The target was a Tox-PL-2 domain-containing protein from Cyanophyceae, the cyanobacteria, and the sequence used may be one domain of it. The site spanned helices and loops, mixing hydrophobic side chains, charged residues and a glycine-rich stretch of backbone.

Target sequence: MKYLTLKQKQYLAEIANSYANLQCVQCAVAIKNYLQLVGIQGKLITINTQADLDYRNCFLYDDSIGGDAISETGYHEGVMVIIDGIEIVFDNHHPQGVAKVEWLANFQFFGKIHLGQELIVIEENF

The starting antibody Fv: VH: QVQLQESGPGLVKPSQTLSLTCSFSGFSSSTSSLSIGWIRQPSGKGLEWLAHIYGNDNKNYNPSLKSRLTISKDTSKNQVSLKITSVTAADTAVYFCARLRGFFSDFDSWGQGTLVTVSS VL: DIQMTQSTSSLSASVGDRVTITCRASQSAKYSFNWYQQKPGKAVKLLIYWLDILHSGVPSRFSGSGSGTDYTLTISSLQQEDFATYFCQQHYKGQSTFGQGTKLEIK

A model of the two together, with the target as the first chain:
Amino acid sequence: MKYLTLKQKQYLAEIANSYANLQCVQCAVAIKNYLQLVGIQGKLITINTQADLDYRNCFLYDDSIGGDAISETGYHEGVMVIIDGIEIVFDNHHPQGVAKVEWLANFQFFGKIHLGQELIVIEENF
Amino acid sequence: QVQLQESGPGLVKPSQTLSLTCSFSGFSSSTSSLSIGWIRQPSGKGLEWLAHIYGNDNKNYNPSLKSRLTISKDTSKNQVSLKITSVTAADTAVYFCARLRGFFSDFDSWGQGTLVTVSS
Amino acid sequence: DIQMTQSTSSLSASVGDRVTITCRASQSAKYSFNWYQQKPGKAVKLLIYWLDILHSGVPSRFSGSGSGTDYTLTISSLQQEDFATYFCQQHYKGQSTFGQGTKLEIK
Repeated sequence: MKYLTLKQKQYLAEIANSYANLQCVQCAVAIKNYLQLVGIQGKLITINTQADLDYRNCFLYDDSIGGDAISETGYHEGVMVIIDGIEIVFDNHHPQGVAKVEWLANFQFFGKIHLGQELIVIEENF
Repeated sequence: QVQLQESGPGLVKPSQTLSLTCSFSGFSSSTSSLSIGWIRQPSGKGLEWLAHIYGNDNKNYNPSLKSRLTISKDTSKNQVSLKITSVTAADTAVYFCARLRGFFSDFDSWGQGTLVTVSS
Repeated sequence: DIQMTQSTSSLSASVGDRVTITCRASQSAKYSFNWYQQKPGKAVKLLIYWLDILHSGVPSRFSGSGSGTDYTLTISSLQQEDFATYFCQQHYKGQSTFGQGTKLEIK
């Protein structure tokens, strides 16, 4: 398994920092493409709040950031890479990466709080 | 148990800068995660949102007032400050600070308000 | 920009009445929509958030509803302590906007 160098981690952060709020798909694609170019394996992680169950589930929030919704469709993406034995996720709001456990724990949406719902999490190797 | 308290000058002369401070009391949470907004109310009028600052230091301003507003936080003092430059009589109001819940985008705890009068 | 219109500035009612306060948004948005109560000399109180969820400690006689651009706050049986001014508020893309307020007075 090939590991990220310090310079590659810095370039990943530059990629993630170039994407605004609500641009998670474009950010994830750009990070994935770079990792594939440099031969580093990872996972694309897709988050779904099941907005079909209640329209208010469309609005996804990240407690580590606060502020406005990071998704208005209930859909979000991040890219996971193993760094020093730890699953680290990068998205447009975490250019320096965040532990996958914390990344998932920080998501909030209406159904989680008021309806007892859980996130749907889908992982795809690349 | 979290309480918010506004402090301000009471009286400000036209063309000066109005400075307001929102203090956190009844603590136990880090103020670095606290999101605070400022809302004002002229006598007998409605509420007007001015600005807010999130726990991560991101800021939003009322676009009609943006050129005159500055919001900032000092986490070491448990304080959030608002400055309004070039004040006129139209800036006479009761000024409130309130906790912004980022997830719900509502103001769930409000201070008592502080009256600021711009004297002619 | 979003405008919030409470076309009724003042409303008279008696204790026990069912009261409806309306608010219209200039743009239909699926964002948080909230109601607040203000009494003279008192801190503003959050009543209802996310359209129809009662804030902690708010009596069940209060309810919220609406869709599209039209929203209502309902008090099913008015109590003496409910005479106050009521504001709607919406948050949209980092900006908060309040309605002008509706003053509920004793008739």

Numbering runs sequentially along each chain. Antibody residues are marked heavy or light, and unmarked residues are the target's. All structures and binding changes were computed, with nothing measured at the bench. Each variant was made from the baseline, the best design up to that point.

## Variant 1: heavy G102E, light I53L

Heavy G102, in CDR-H3, grazed Y61 and G67, while light I53, in CDR-L2, rested against F110. With glutamate and leucine in their places, predicted affinity was far lower, and the baseline stood. No reliable pose emerged. A new negative charge near the loop carrying D68 may have been unwelcome, but neither edit was tested alone.

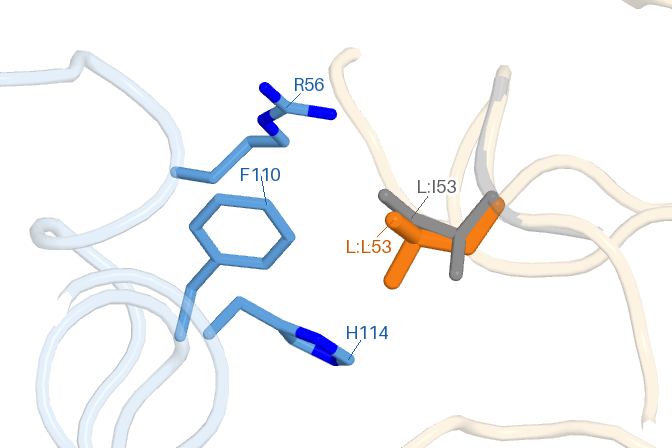
Light I53L near R56, F110 and H114, overlaid on the baseline pose, with the old side chain gray, the new one orange and target residues blue. Dashes in these pictures mark polar contacts in a single prediction; some don't hold up in repeat predictions, and the text doesn't count them.

## Variant 2: heavy F103I, light W50Y

Isoleucine replaced heavy F103, which lay against Y61 and I113. Tyrosine replaced light W50, which contacted R56 and F59 and hydrogen-bonded to R56 through its backbone. The pair gave much lower predicted affinity and was dropped. Both side chains had shrunk, but without a trustworthy pose, contacts could not explain the loss.

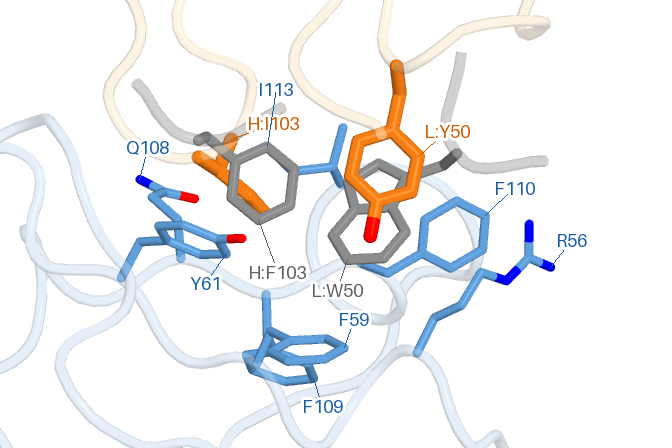
Heavy F103I and light W50Y among R56, F59, Y61, F110 and I113.

## Variant 3: heavy G102S

Heavy G102, only brushing Y61 and G67, became serine. Predicted affinity was higher, making this the new baseline. The serine nestled against G67. Glycine leaves its backbone accessible, so a small polar side chain probably suited this part of the target, filling space without adding charge.

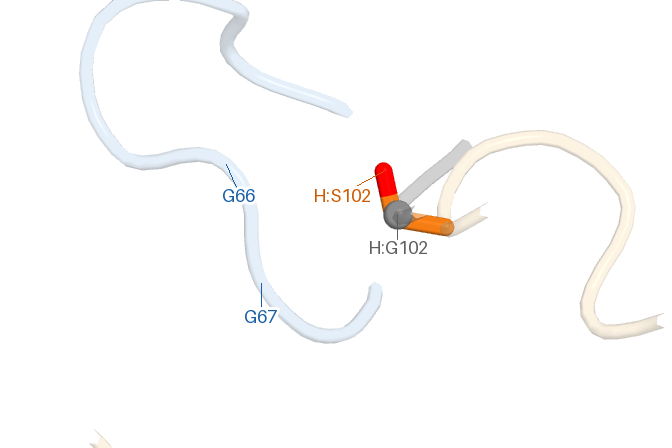
Heavy G102S beside G66 and G67.

## Variant 4: heavy Y54W, light K93R

Heavy Y54, in CDR-H2, covered G67 and D68 and hydrogen-bonded to D68. It became tryptophan, while light K93, a CDR-L3 residue skimming D68 and E72, became arginine. Together they raised predicted affinity, and both were carried forward.

The tryptophan kept the packing but lost the hydrogen bond. The arginine lay against E72 and formed a salt bridge with it. Either the broader ring or the new charge pairing could have helped.

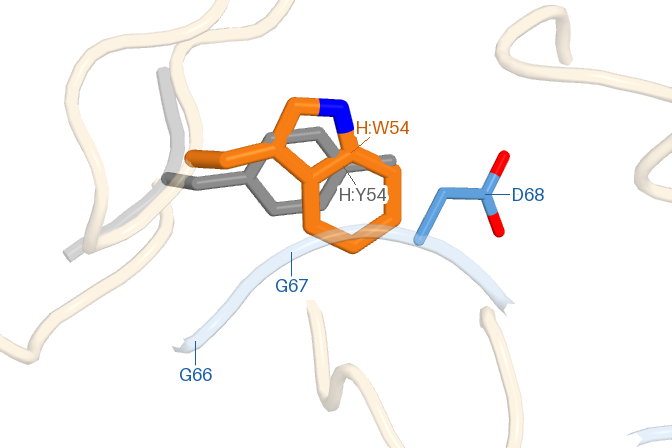
Heavy Y54W with G66, G67 and D68.

## Variant 5: heavy S105R

Arginine replaced heavy S105, a CDR-H3 residue in faint contact with Y61 and D68. Predicted affinity came out lower, so serine stayed. Yet the arginine packed against Y61, hydrogen-bonded to it and formed a salt bridge with D68. Those contacts do not explain the decline; perhaps confining a long, charged side chain cost more than they returned.

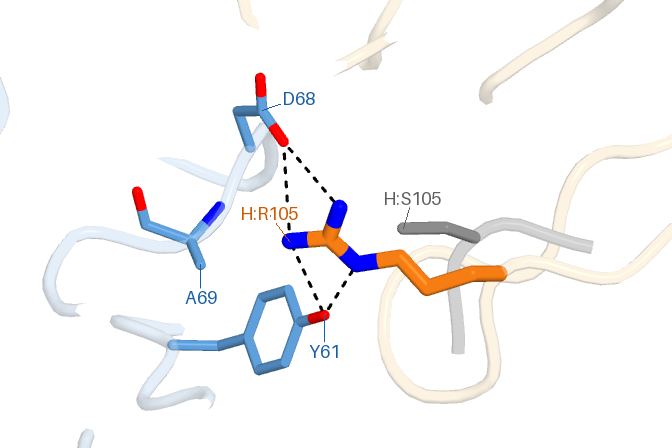
Heavy S105R near Y61, D68 and A69.

## Variant 6: light D52W, light R93K

Light D52, in CDR-L2, formed a salt bridge with R56, as light R93 did with E72. The first became tryptophan and the second reverted to lysine. Predicted affinity fell sharply, and neither edit was kept. The antibody could not be placed reliably. Earlier baselines had accommodated the lysine, so suspicion leaned toward losing the aspartate, though this pair could not prove it.

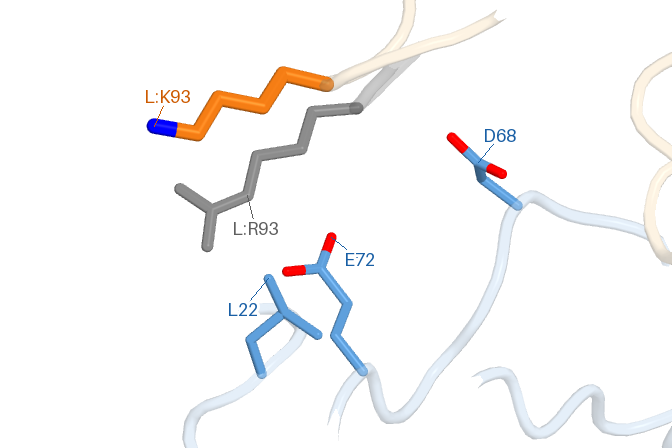
Light R93K overlaid on the baseline pose, with L22, D68 and E72.

## Variant 7: heavy F103T, light W50F

Heavy F103, by now touching Y61, D63, Q108 and I113, became threonine. Light W50, against R56, F59 and F110, became phenylalanine. The result was far lower predicted affinity, leaving the baseline unchanged.

Threonine retained Y61 and I113. Phenylalanine retained R56 and F110 but lost F59 and the backbone hydrogen bond to R56. Light Y31 gained Y55, but the light D52 salt bridge and the packing of light R93 on E72 disappeared, suggesting a disturbance that spread across the interface.

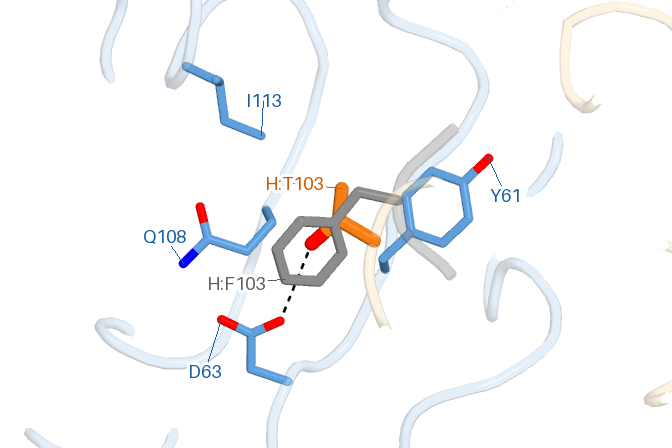
Heavy F103T with Y61, D63, Q108 and I113.

## Variant 8: light R93N

Light R93, lying against E72 in a salt bridge, was shortened to asparagine. This lowered predicted affinity, and arginine remained. Asparagine made no consistent target contact, and heavy N56 lost its packing against I65. The short, neutral side chain probably lacked both the reach and the charge to engage E72.

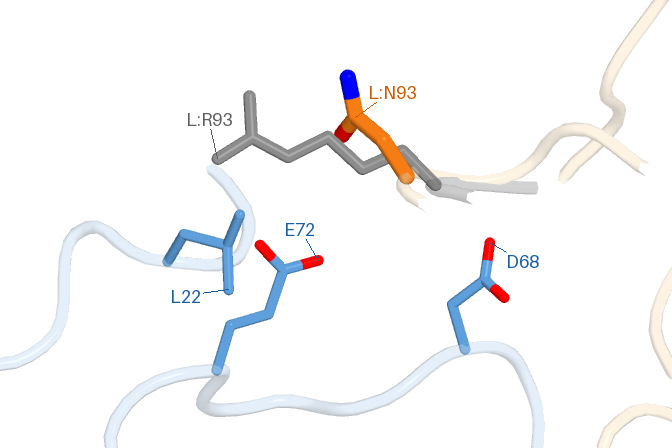
Light R93N near L22, D68 and E72.

## Variant 9: light K30I, light W50P

Light K30, in CDR-L1, scarcely reached Y55 and F59 and became isoleucine. Light W50, the partner of R56, F59 and F110, became proline. Predicted affinity was lower, and the pair was set aside. The isoleucine and light Y31 both picked up Y55, while proline held only F110. The added packing apparently could not offset losing F59 and R56, including the hydrogen bond.

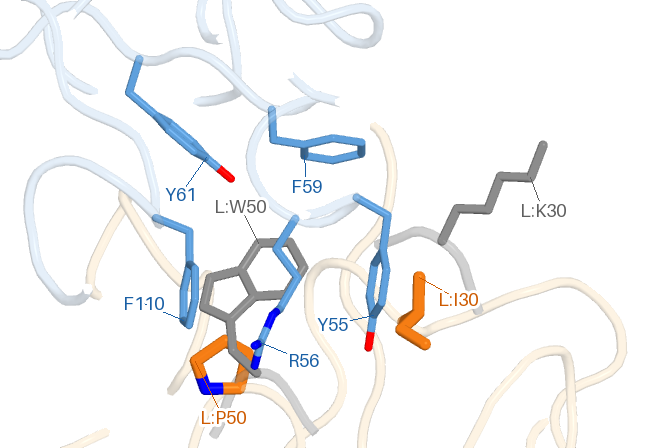
Light W50P and light K30I among Y55, R56, F59, Y61 and F110.

## Variant 10: heavy F104R, light Y49R

Heavy F104 sat against I113, and the framework residue light Y49 against H114. Turning both into arginine gave lower predicted affinity, so the rings stayed.

Heavy R104 found no lasting contact, and light R49 only grazed H114. Light K30 gained C58, but heavy F103 lost D63 and light Y31 lost F59. This helical patch probably suited aromatic rings better than flexible, charged side chains, although each edit's share was unresolved.

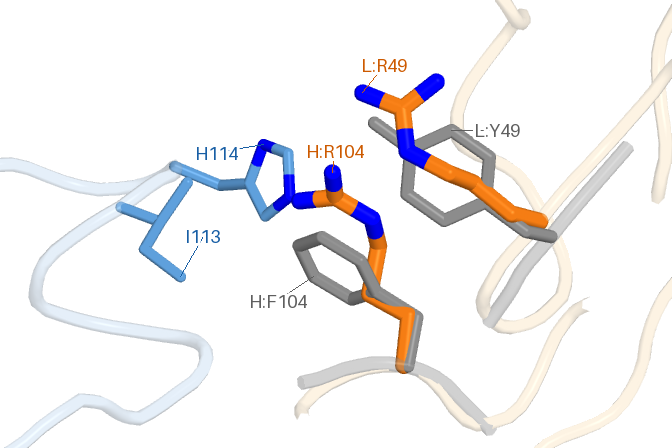
Heavy F104R and light Y49R with I113 and H114.

## Variant 11: heavy S105D, light G94P

Aspartate replaced heavy S105, at the edge of Y61 and D68, and proline replaced light G94, whose backbone hydrogen-bonded to D68. Predicted affinity dropped steeply, and the baseline held. There was no dependable pose to inspect. Either edit could have upset the fit around D68: aspartate brings a like charge, while proline constrains the backbone and lacks an amide hydrogen to donate.

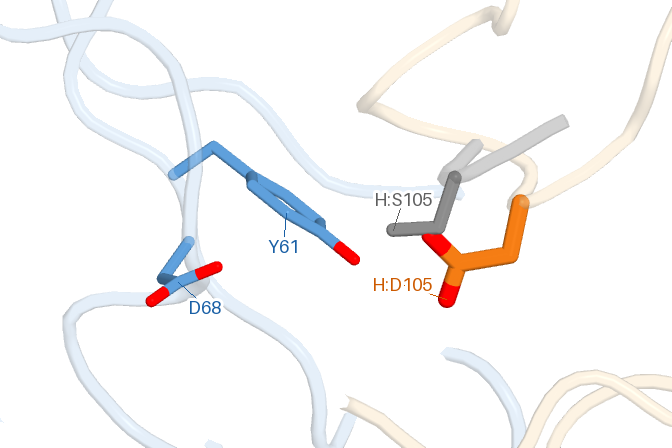
Heavy S105D near Y61 and D68.

## Variant 12: light R93Y

Light R93, the salt-bridge partner of E72, became tyrosine. Predicted affinity was lower, and the edit was discarded. The ring contacted L22 and E72 but made no salt bridge, and heavy N56 again lost I65. Taken with the asparagine result, this suggested that reaching E72 was not enough without a positive charge.

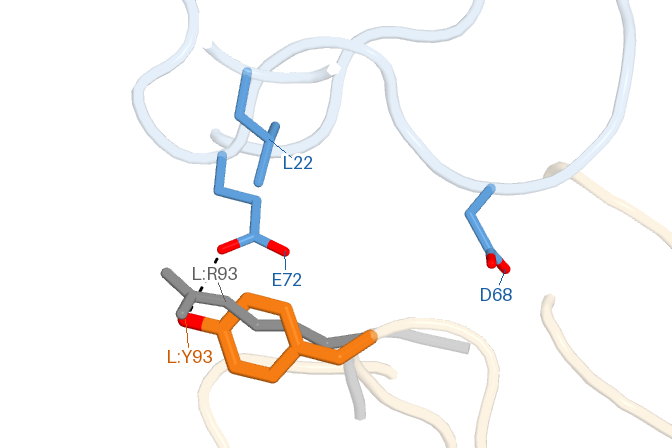
Light R93Y with L22, D68 and E72.

## Variant 13: heavy F103V

Valine replaced heavy F103, removing the ring that touched Y61, D63, Q108 and I113. Predicted affinity was essentially unchanged, and the baseline kept phenylalanine. Valine lost D63, held the rest and added a hydrogen bond from its backbone to Y61. The ring thus seemed dispensable, hinting that the light W50 edits mattered in variants 2 and 7.

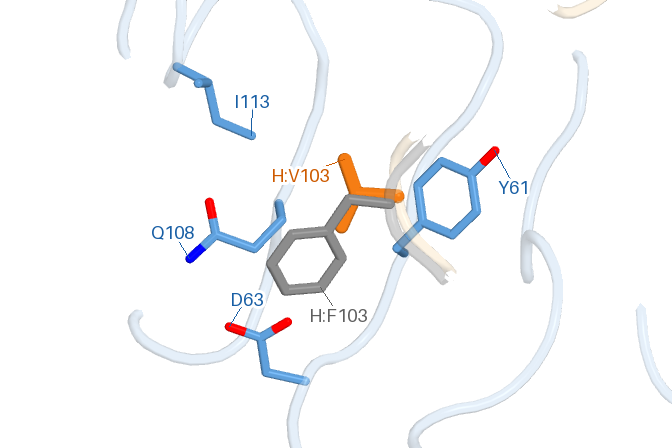
Heavy F103V among Y61, D63, Q108 and I113.

## Variant 14: light Y49A, light D52M

Light Y49, against H114, was trimmed to alanine, and light D52, paired with R56, became methionine. Far lower predicted affinity ruled out keeping them. The pose was too uncertain to read. As in variant 6, removing the charge opposite R56 was a plausible cause, but so was the missing tyrosine ring here.

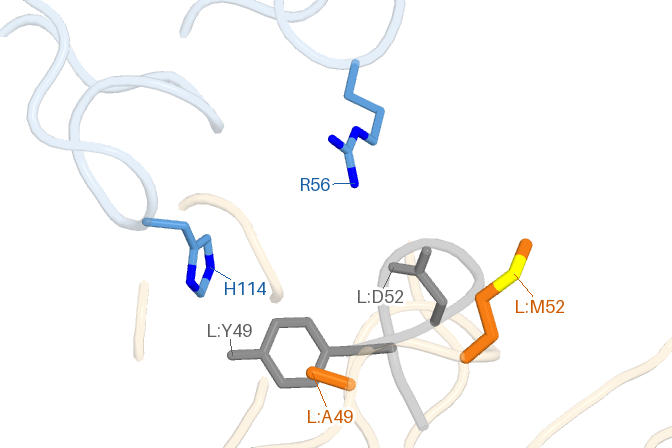
Light D52M and light Y49A with R56 and H114.

## Variant 15: heavy F103P, light Y31I

Heavy F103, contacting Y61, D63, Q108 and I113, became proline, and light Y31, resting on F59 from CDR-L1, became isoleucine. Predicted affinity was higher, and both edits entered the baseline.

Proline packed against Y61 and hydrogen-bonded to it through its backbone, isoleucine only brushed Y55 and F59, and heavy S102 gained G66. Since the edited residues touched less than before, their packing did not explain the gain. Proline may have steadied CDR-H3 in a useful shape, but its effect was not separated from the isoleucine's.

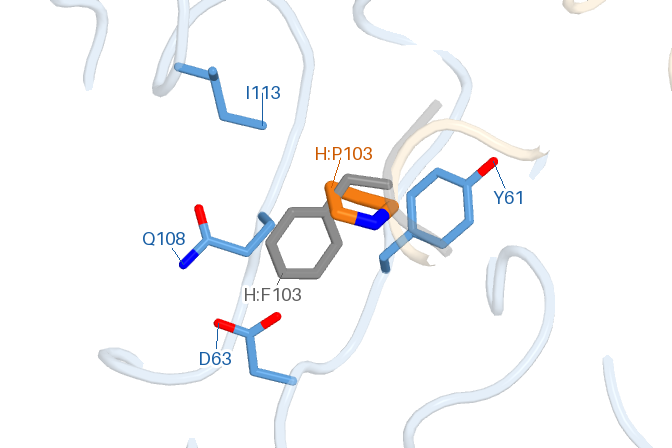
Heavy F103P with Y61, D63, Q108 and I113.

## What the target wants

Variant 15 was the best overall, with far higher predicted affinity than the start and a confidently modelled interface. It carried heavy Y54W, heavy G102S, heavy F103P, light Y31I and light K93R.

Final sequence: VH: QVQLQESGPGLVKPSQTLSLTCSFSGFSSSTSSLSIGWIRQPSGKGLEWLAHIWGNDNKNYNPSLKSRLTISKDTSKNQVSLKITSVTAADTAVYFCARLRSPFSDFDSWGQGTLVTVSS VL: DIQMTQSTSSLSASVGDRVTITCRASQSAKISFNWYQQKPGKAVKLLIYWLDILHSGVPSRFSGSGSGTDYTLTISSLQQEDFATYFCQQHYRGQSTFGQGTKLEIK

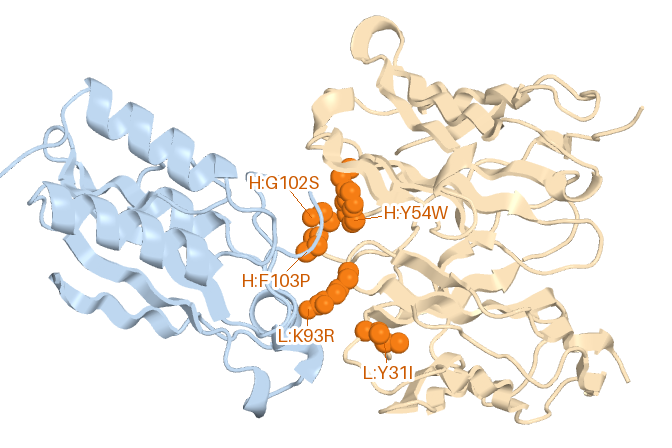
The whole final complex, with the target pale blue, the antibody pale orange and side chains that differ from the start as orange spheres.

Along the target's Y61 to D68 stretch, the predictions favored compact CDR-H3 residues. In the final model, heavy S102 hydrogen-bonded to the G67 backbone, and heavy P103 and heavy S105 to Y61. Heavy W54 laid a broad ring over G67 and D68, while light H91 and the light G94 backbone hydrogen-bonded to D68.

On the helical patch, they favored aromatic or hydrophobic side chains: heavy F104 against I113, light Y49 against H114, and light W50 and light I53 against F110. They also favored complementary charges, with light R93 opposite E72 and, on evidence from paired edits only, light D52 opposite R56.

The predictions argued against neutralizing those salt bridges or putting arginine at heavy 105. Less directly, they discouraged shrinking light W50, removing the rings at heavy 104 and light 49, placing acids at heavy 102 or 105, and introducing proline at light 94.